Interviewer: What chemical problem does this site pose?

Designer: A binder must cover a patch of aliphatic and aromatic side chains while accommodating the acids and arginines around it. The target is a DUF5615 domain-containing protein from unclassified Halobacteriales. Every structure and outcome here is a prediction, not a laboratory measurement.

Interviewer: The target sequence is: MTSELRILCDRSADQRFVDTFERTGWITVIRVEDVLPADAPDRDISEFAEQHDWIVFTEDSDFLNHDHRRGLVRYHPLDNPSPGTVVDALRAIAEAFDDHRDIEQRVPGDWV

The starting 72-residue minibinder is: SVERARRELRRVAERLGREPGPDAGEIVEELEGRPPEELARAVRRVAERTPSDAKVFAELVRAVRRLREARQ

Predicted structure:
Amino acid sequence: MTSELRILCDRSADQRFVDTFERTGWITVIRVEDVLPADAPDRDISEFAEQHDWIVFTEDSDFLNHDHRRGLVRYHPLDNPSPGTVVDALRAIAEAFDDHRDIEQRVPGDWV
Amino acid sequence: SVERARRELRRVAERLGREPGPDAGEIVEELEGRPPEELARAVRRVAERTPSDAKVFAELVRAVRRLREARQ
């Protein structure tokens, strides 16, 4: 099991998830606001993620994500999932996909 | 502190400068001293010019963020 995920956290992603991903050794995480301008359109986020093979992590309500088809993980804020549960789901997803660019999933979903 | 954040940026830049592309001095010059609104674009330019391990790039991003925060 050599699955490492490269996660790009969209601006809508709660900081508690970012903080937990930063502490998770098999996850590499960056934030959109650290690599793109504050007013960058969602298209620029998608292009950056595809160019460097990042998986976008975002809230379920963000409609940019239906145009971004290569590497997307969403969570529903009303489910209020714990960061640990989300990490467990991400581990299961990473193990299930040979090419992480094919990931388009909701977490925790049925993964935990 | 600003001084500690600058040292960390330089250490990461030295790792990136061993790859094809800009050397460590060019990376530091590109990033050090830029206003906050320009740093994200500058980091992206470095990423586009340097084939990089994602972990090392994430360290660069974090070092730049910490420098920006220390200067505020």
């Amino acid at each position: 099991m050599t699955s490492e995920l490269r996660i790009l956290c969209d601006r809508s992603a709660d900081q508690r998830f970012v903080d937990t991903f930063e502490r998770t050794g098999w996850i590499t995480v960056i934030r959109v606001e650290d690599v793109l301008p504050a007013d960058a359109p969602d298209r620029d986020i998608s292009e950056f993620a595809e160019q460097h093979d990042w998986i976008v992590f975002t809230e379920d309500s963000d409609f940019l994500n239906h145009d971004h088809r290569r590497g997307l993980v969403r969570y529903h804020p009303l489910d209020n999932p714990s960061p640990g549960t989300v990490v467990d789901a991400l581990r299961a997803i990473a193990e299930a996909f040979d090419d992480h660019r094919d990931i388009e999933q909701r977490v925790p979903g049925d993964w935990v | 502190s600003v001084e500690r954040a600058r040292r960390e940026l330089r250490r990461v830049a030295e790792r990136l400068g061993r790859e094809p592309g800009p050397d460590a001095g060019e990376i530091v010059e590109e990033l050090e001293g830029r206003p906050p609104e320009e740093l994200a674009r500058a980091v992206r330019r470095v990423a586009e010019r340097t084939p990089s391990d994602a972990k090392v790039f994430a360290e660069l991003v974090r070092a730049v963020r910490r420098l920006r925060e220390a200067r505020q």

How do they meet?

Designer: On binder helix 3, Ala40 and Arg44 together cover target Val35, Leu36 and Phe48. On helix 4, Ala54, Phe57 and Val61 supply nonpolar contacts, while Lys55, Arg65 and Arg68 form salt bridges.

Interviewer: Can the binder swap Ala54Gln out-bind the start?

Designer: No, it is predicted to fall short. Alanine rests against target Arg6 and Trp54, whereas the glutamine variant cannot be placed reliably. A longer, polar side chain may not fit there.

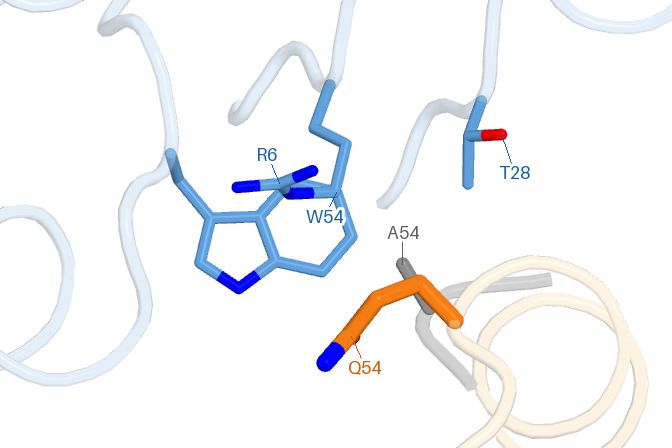
Ala54Gln beside target Arg6, Thr28 and Trp54, with the old side chain gray, the new one orange and target residues blue. Only one of the repeated predictions is pictured each time, with dashes for its possible hydrogen bonds; a bond that most other predictions lack is treated as absent in the text.

Interviewer: Give me a call on Val61Arg: keep, cut, or indifferent?

Designer: Cut; predicted binding worsens greatly. Valine meets target Ile30, Asp34 and Val35, and arginine leaves the binding mode uncertain. This largely nonpolar spot probably cannot accommodate a long, charged group.

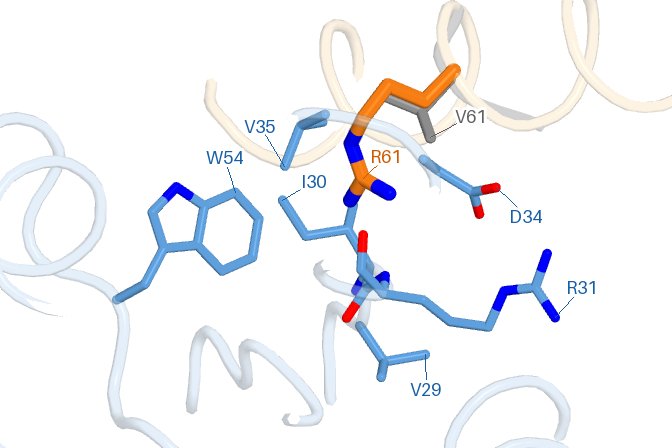
Val61Arg overlaid on the earlier pose, near target Ile30, Asp34 and Val35.

Interviewer: Does Ala40Pro with Arg44Gly damage the interface?

Designer: No, it likely benefits binding greatly, and this becomes the working design. Proline keeps alanine's contacts with target Val35 and Leu36 and adds Glu33 and Asp34. Glycine trades arginine's packing against target Leu36 and Phe48 for a light touch on Val35 and Phe48, while binder Arg41 gains target Pro37. Compact residues may let helix 3 settle closer, but neither swap can be credited alone.

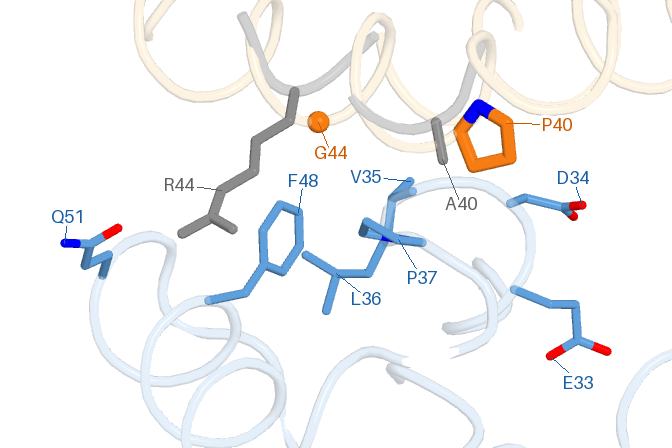
Ala40Pro and Arg44Gly with target Glu33 through Pro37 and Phe48.

Interviewer: Does the working design bind better with Pro40Ile and Arg41Gln?

Designer: No, it is modelled as far worse. Isoleucine retains target Asp34, Val35 and Leu36 but loses Glu33, and glutamine only grazes Pro37. Either loss could matter.

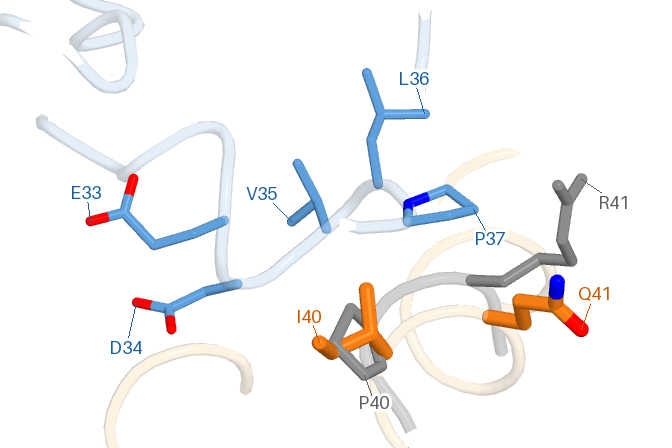
Pro40Ile and Arg41Gln with target Glu33 through Pro37.

Interviewer: Does Arg68Asn impair binding?

Designer: Yes, predicted binding is impaired. Arginine pairs with target Asp34, despite the like charge of Arg31 nearby. Neutral, shorter asparagine makes no lasting contact, and binder Pro40, Phe57 and Val61 also lose packing, suggesting that the salt bridge steadies the wider interface.

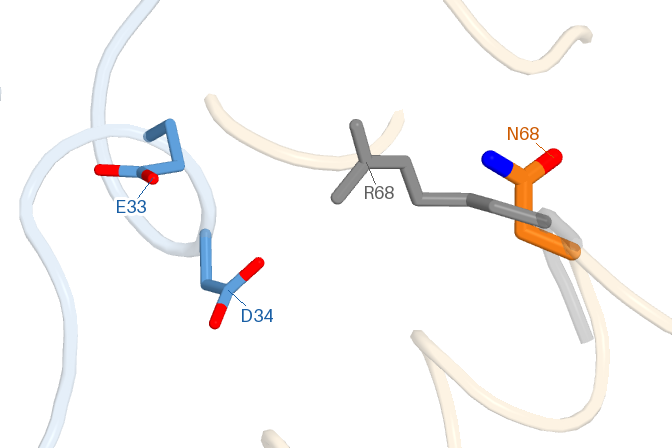
Arg68Asn with target Glu33 and Asp34.

Interviewer: Would Phe57Tyr with Ala58Leu hurt the binder's grip?

Designer: Yes, it is expected to weaken sharply. Phenylalanine lies against target Val35 and Trp54, and the neighboring alanine skims Thr28, Val29 and Ile30. The variant has no dependable placement. A buried hydroxyl or leucine's bulk could be responsible.

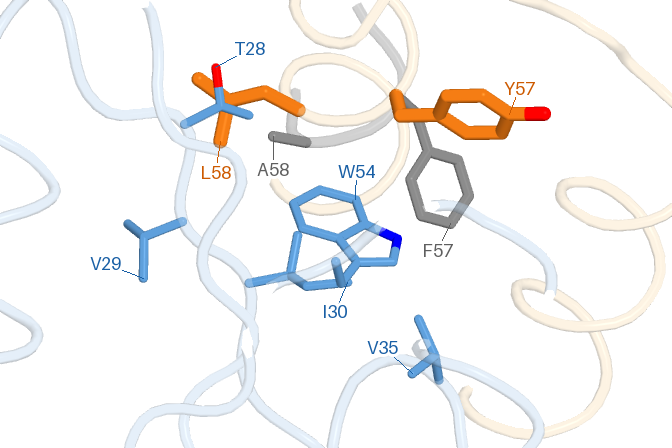
Phe57Tyr and Ala58Leu with target Thr28, Val29, Ile30, Val35 and Trp54.

Interviewer: Can Val43Asn out-bind the working design?

Designer: No, it falls far short in the prediction. This helix 3 valine only brushes target Asp34 and Val35, yet with asparagine no convincing complex emerges. Its nonpolar side chain may also support the binder's own fold.

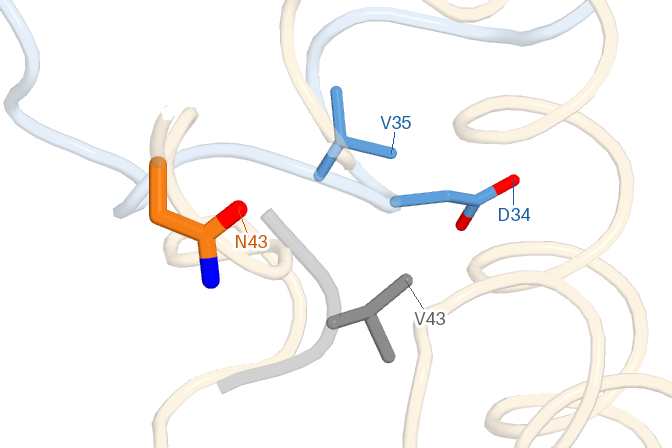
Val43Asn overlaid on the earlier pose, near target Asp34 and Val35.

Interviewer: What is your call on Pro40Leu?

Designer: Cut; computed binding drops steeply. Leucine holds target Asp34 and Val35 but loses Glu33 and Leu36. Binder Arg41, Ala47 and Phe57 lose packing too. As with isoleucine, a bulkier residue may unseat the helix, and this trial isolates position 40.

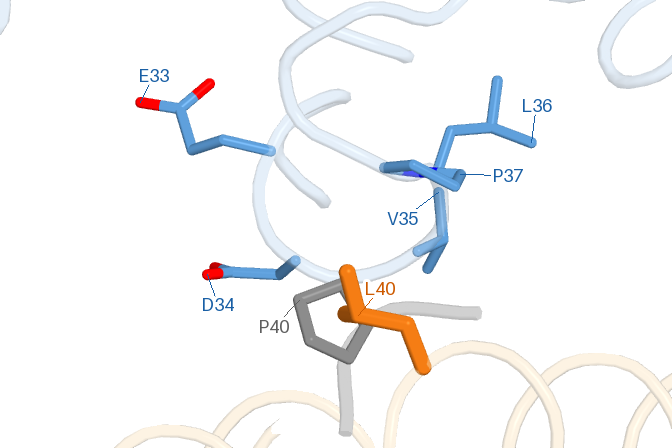
Pro40Leu with target Glu33 through Pro37.

Interviewer: Can you tell me whether Phe57Gly damages the interface?

Designer: Yes, binding likely suffers badly. The ring covering target Val35 and Trp54 disappears, and the binder's position becomes uncertain. Glycine probably leaves a hole and may loosen helix 4.

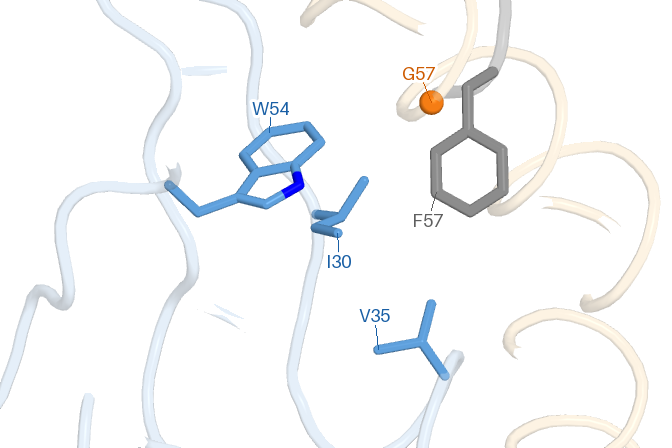
Phe57Gly overlaid on the earlier pose, near target Ile30, Val35 and Trp54.

Interviewer: Is binding better with Ser52Thr and Val61Ala?

Designer: No, it is predicted to be about the same, so neither is kept. Threonine, in a binder loop, grazes target Arg6 where serine had no stable contact. Alanine touches target Ile30, Asp34 and Val35 more lightly than valine. New packing of binder Phe57 against target Phe48, and binder Arg65 against target Arg31, may compensate.

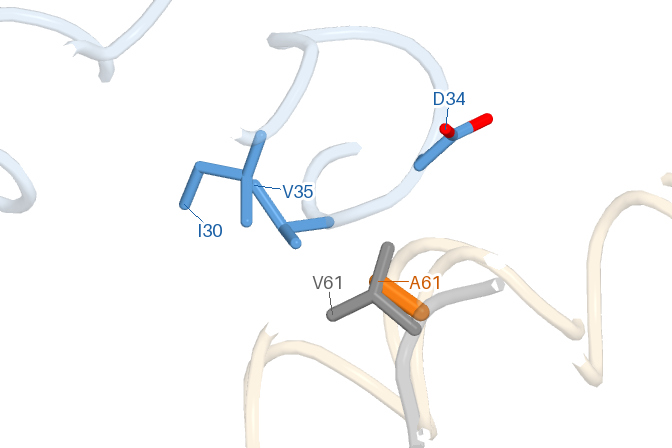
Val61Ala with target Ile30, Asp34 and Val35.

Interviewer: Does Pro22Val impair binding?

Designer: No, it improves predicted binding and joins the working design. Neither residue at this binder loop position consistently touches the target, so contacts don't explain the gain.

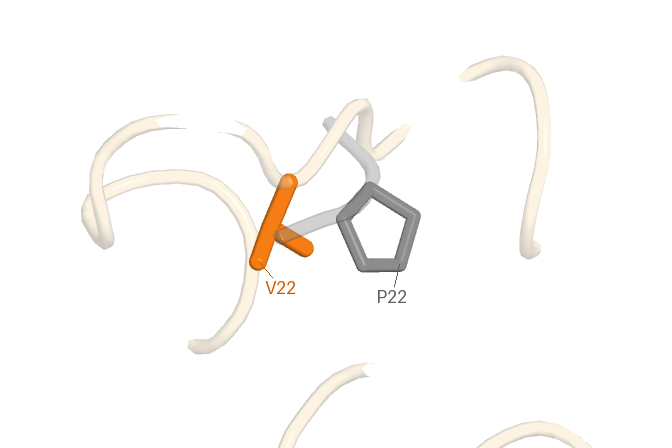
Pro22Val, with no target residue close enough to draw.

Interviewer: Would Ala47Val with Arg68Lys hurt the grip?

Designer: Yes, the modelled grip is much weaker. On helix 3, alanine sits against target Phe48 and His52; valine keeps Phe48 but meets His52 through a backbone hydrogen bond instead. Lysine, though still positive, loses the bridge to target Asp34. Binder Glu48 gains target Phe48, but binder Phe57, Val61 and Arg65 lose packing. Valine's bulk or lysine's shorter reach could be the cause.

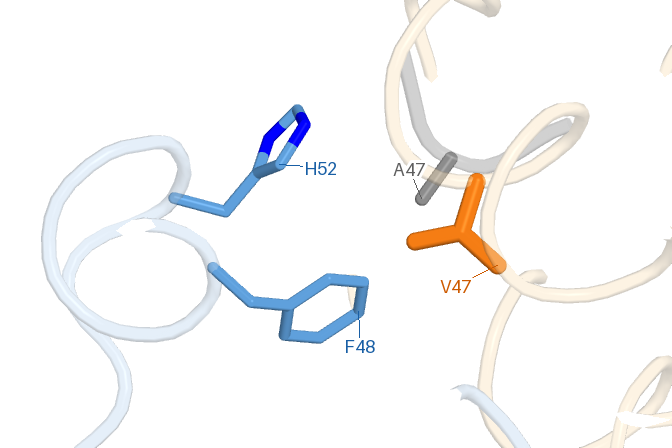
Ala47Val with target Phe48 and His52.

Interviewer: Can Val64Ala out-bind the working design?

Designer: Yes, it is predicted to, and the swap is carried forward. Neither side chain at this helix 4 position holds a target contact. The helices might pack together differently, but that is conjecture.

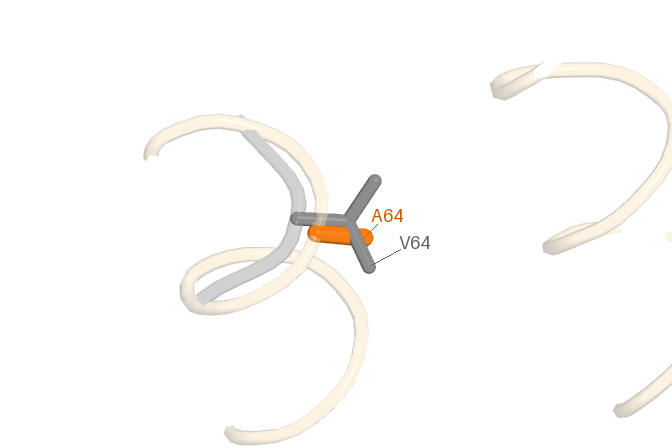
Val64Ala, with no target residue close enough to draw.

Interviewer: Keep, cut, or indifferent on Arg68Ala?

Designer: Cut; expected binding is far poorer. The bridge to target Asp34 vanishes again. Binder Pro40 trades target Asp34 for Leu36, binder Ala47 loses target His52, and binder Val61 loses target Ile30. Relieving repulsion from target Arg31 apparently cannot offset this.

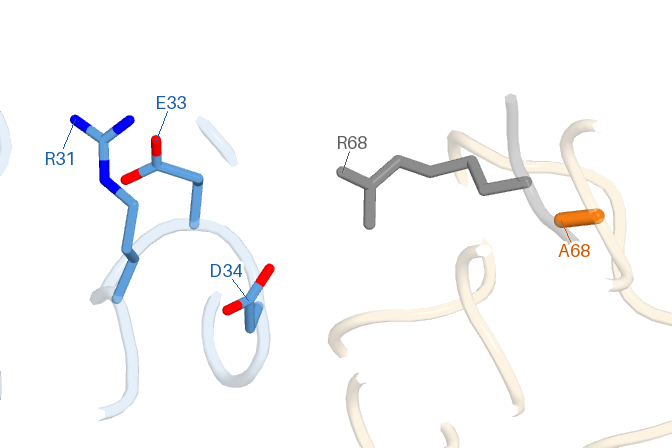
Arg68Ala with target Arg31, Glu33 and Asp34.

Interviewer: Do Gly44Asn and Arg65Ser together damage the interface?

Designer: Yes, binding likely suffers greatly. Asparagine meets target Phe48 more fully than glycine, while serine replaces salt bridges to target Glu22 and Asp34 with hydrogen bonds to Arg31 and Asp34. Binder Pro40 and Arg68 gain contacts, but Ala47 and Ala54 lose packing. Lost charge pairing or crowding at position 44 could explain it.

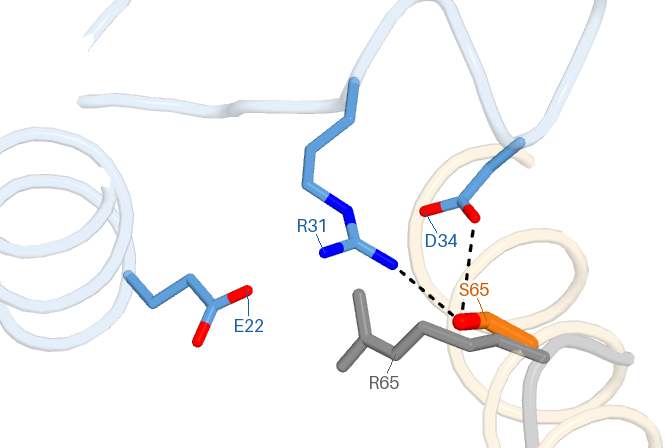
Arg65Ser with target Glu22, Arg31 and Asp34.

Interviewer: Does the binder do better with Glu48His and Lys55Arg?

Designer: No, computed binding is about level, and neither is adopted. On helix 3, histidine packs and hydrogen bonds with target His52, which glutamate only skims. Arginine adds a salt bridge to target Glu4 but gives up lysine's contact with Thr28 and hydrogen bond to the Gly25 backbone. These changes may cancel.

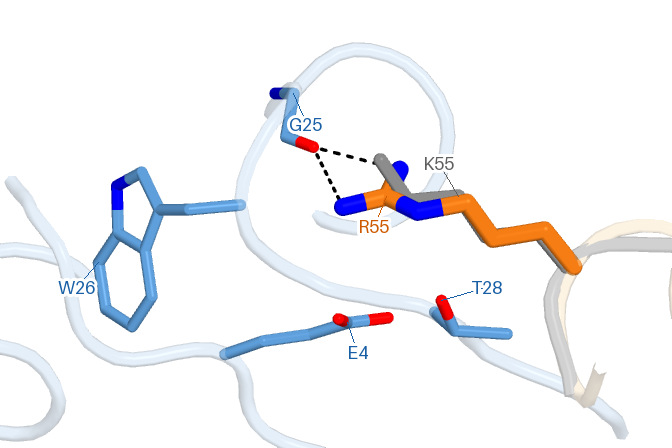
Lys55Arg with target Glu4, Gly25, Trp26 and Thr28.

Interviewer: Which design is best overall?

Designer: The one carrying Pro22Val, Ala40Pro, Arg44Gly and Val64Ala. It is predicted to bind far better than the start, with a confidently modelled interface. Its sequence is: SVERARRELRRVAERLGREPGVDAGEIVEELEGRPPEELPRAVGRVAERTPSDAKVFAELVRAARRLREARQ

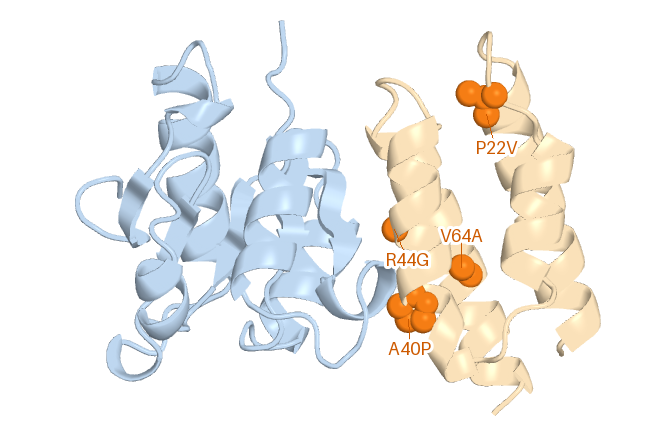
The final complex, with the target pale blue, the binder pale orange and side chains that differ from the start as orange spheres.

Interviewer: What does this target want from a binder?

Designer: The predictions favor a compact face on helix 3: Pro40 against target Asp34 and Val35, accompanied by Gly44, with Arg41 on target Pro37 and Ala47 on target Phe48 and His52. Away from the interface, they favor binder Val22 and Ala64.

On helix 4, they favor small Ala54 by target Arg6 and Trp54, aromatic Phe57 over target Val35 and Trp54, and a small nonpolar residue at 61. Binder Arg65 and Arg68 both pair with target Asp34, with the clearest evidence for Arg68.

They disfavor bulky aliphatic residues at binder position 40, polar amides at 43 or 54, arginine at 61, and removing either the ring at 57 or the arginine at 68.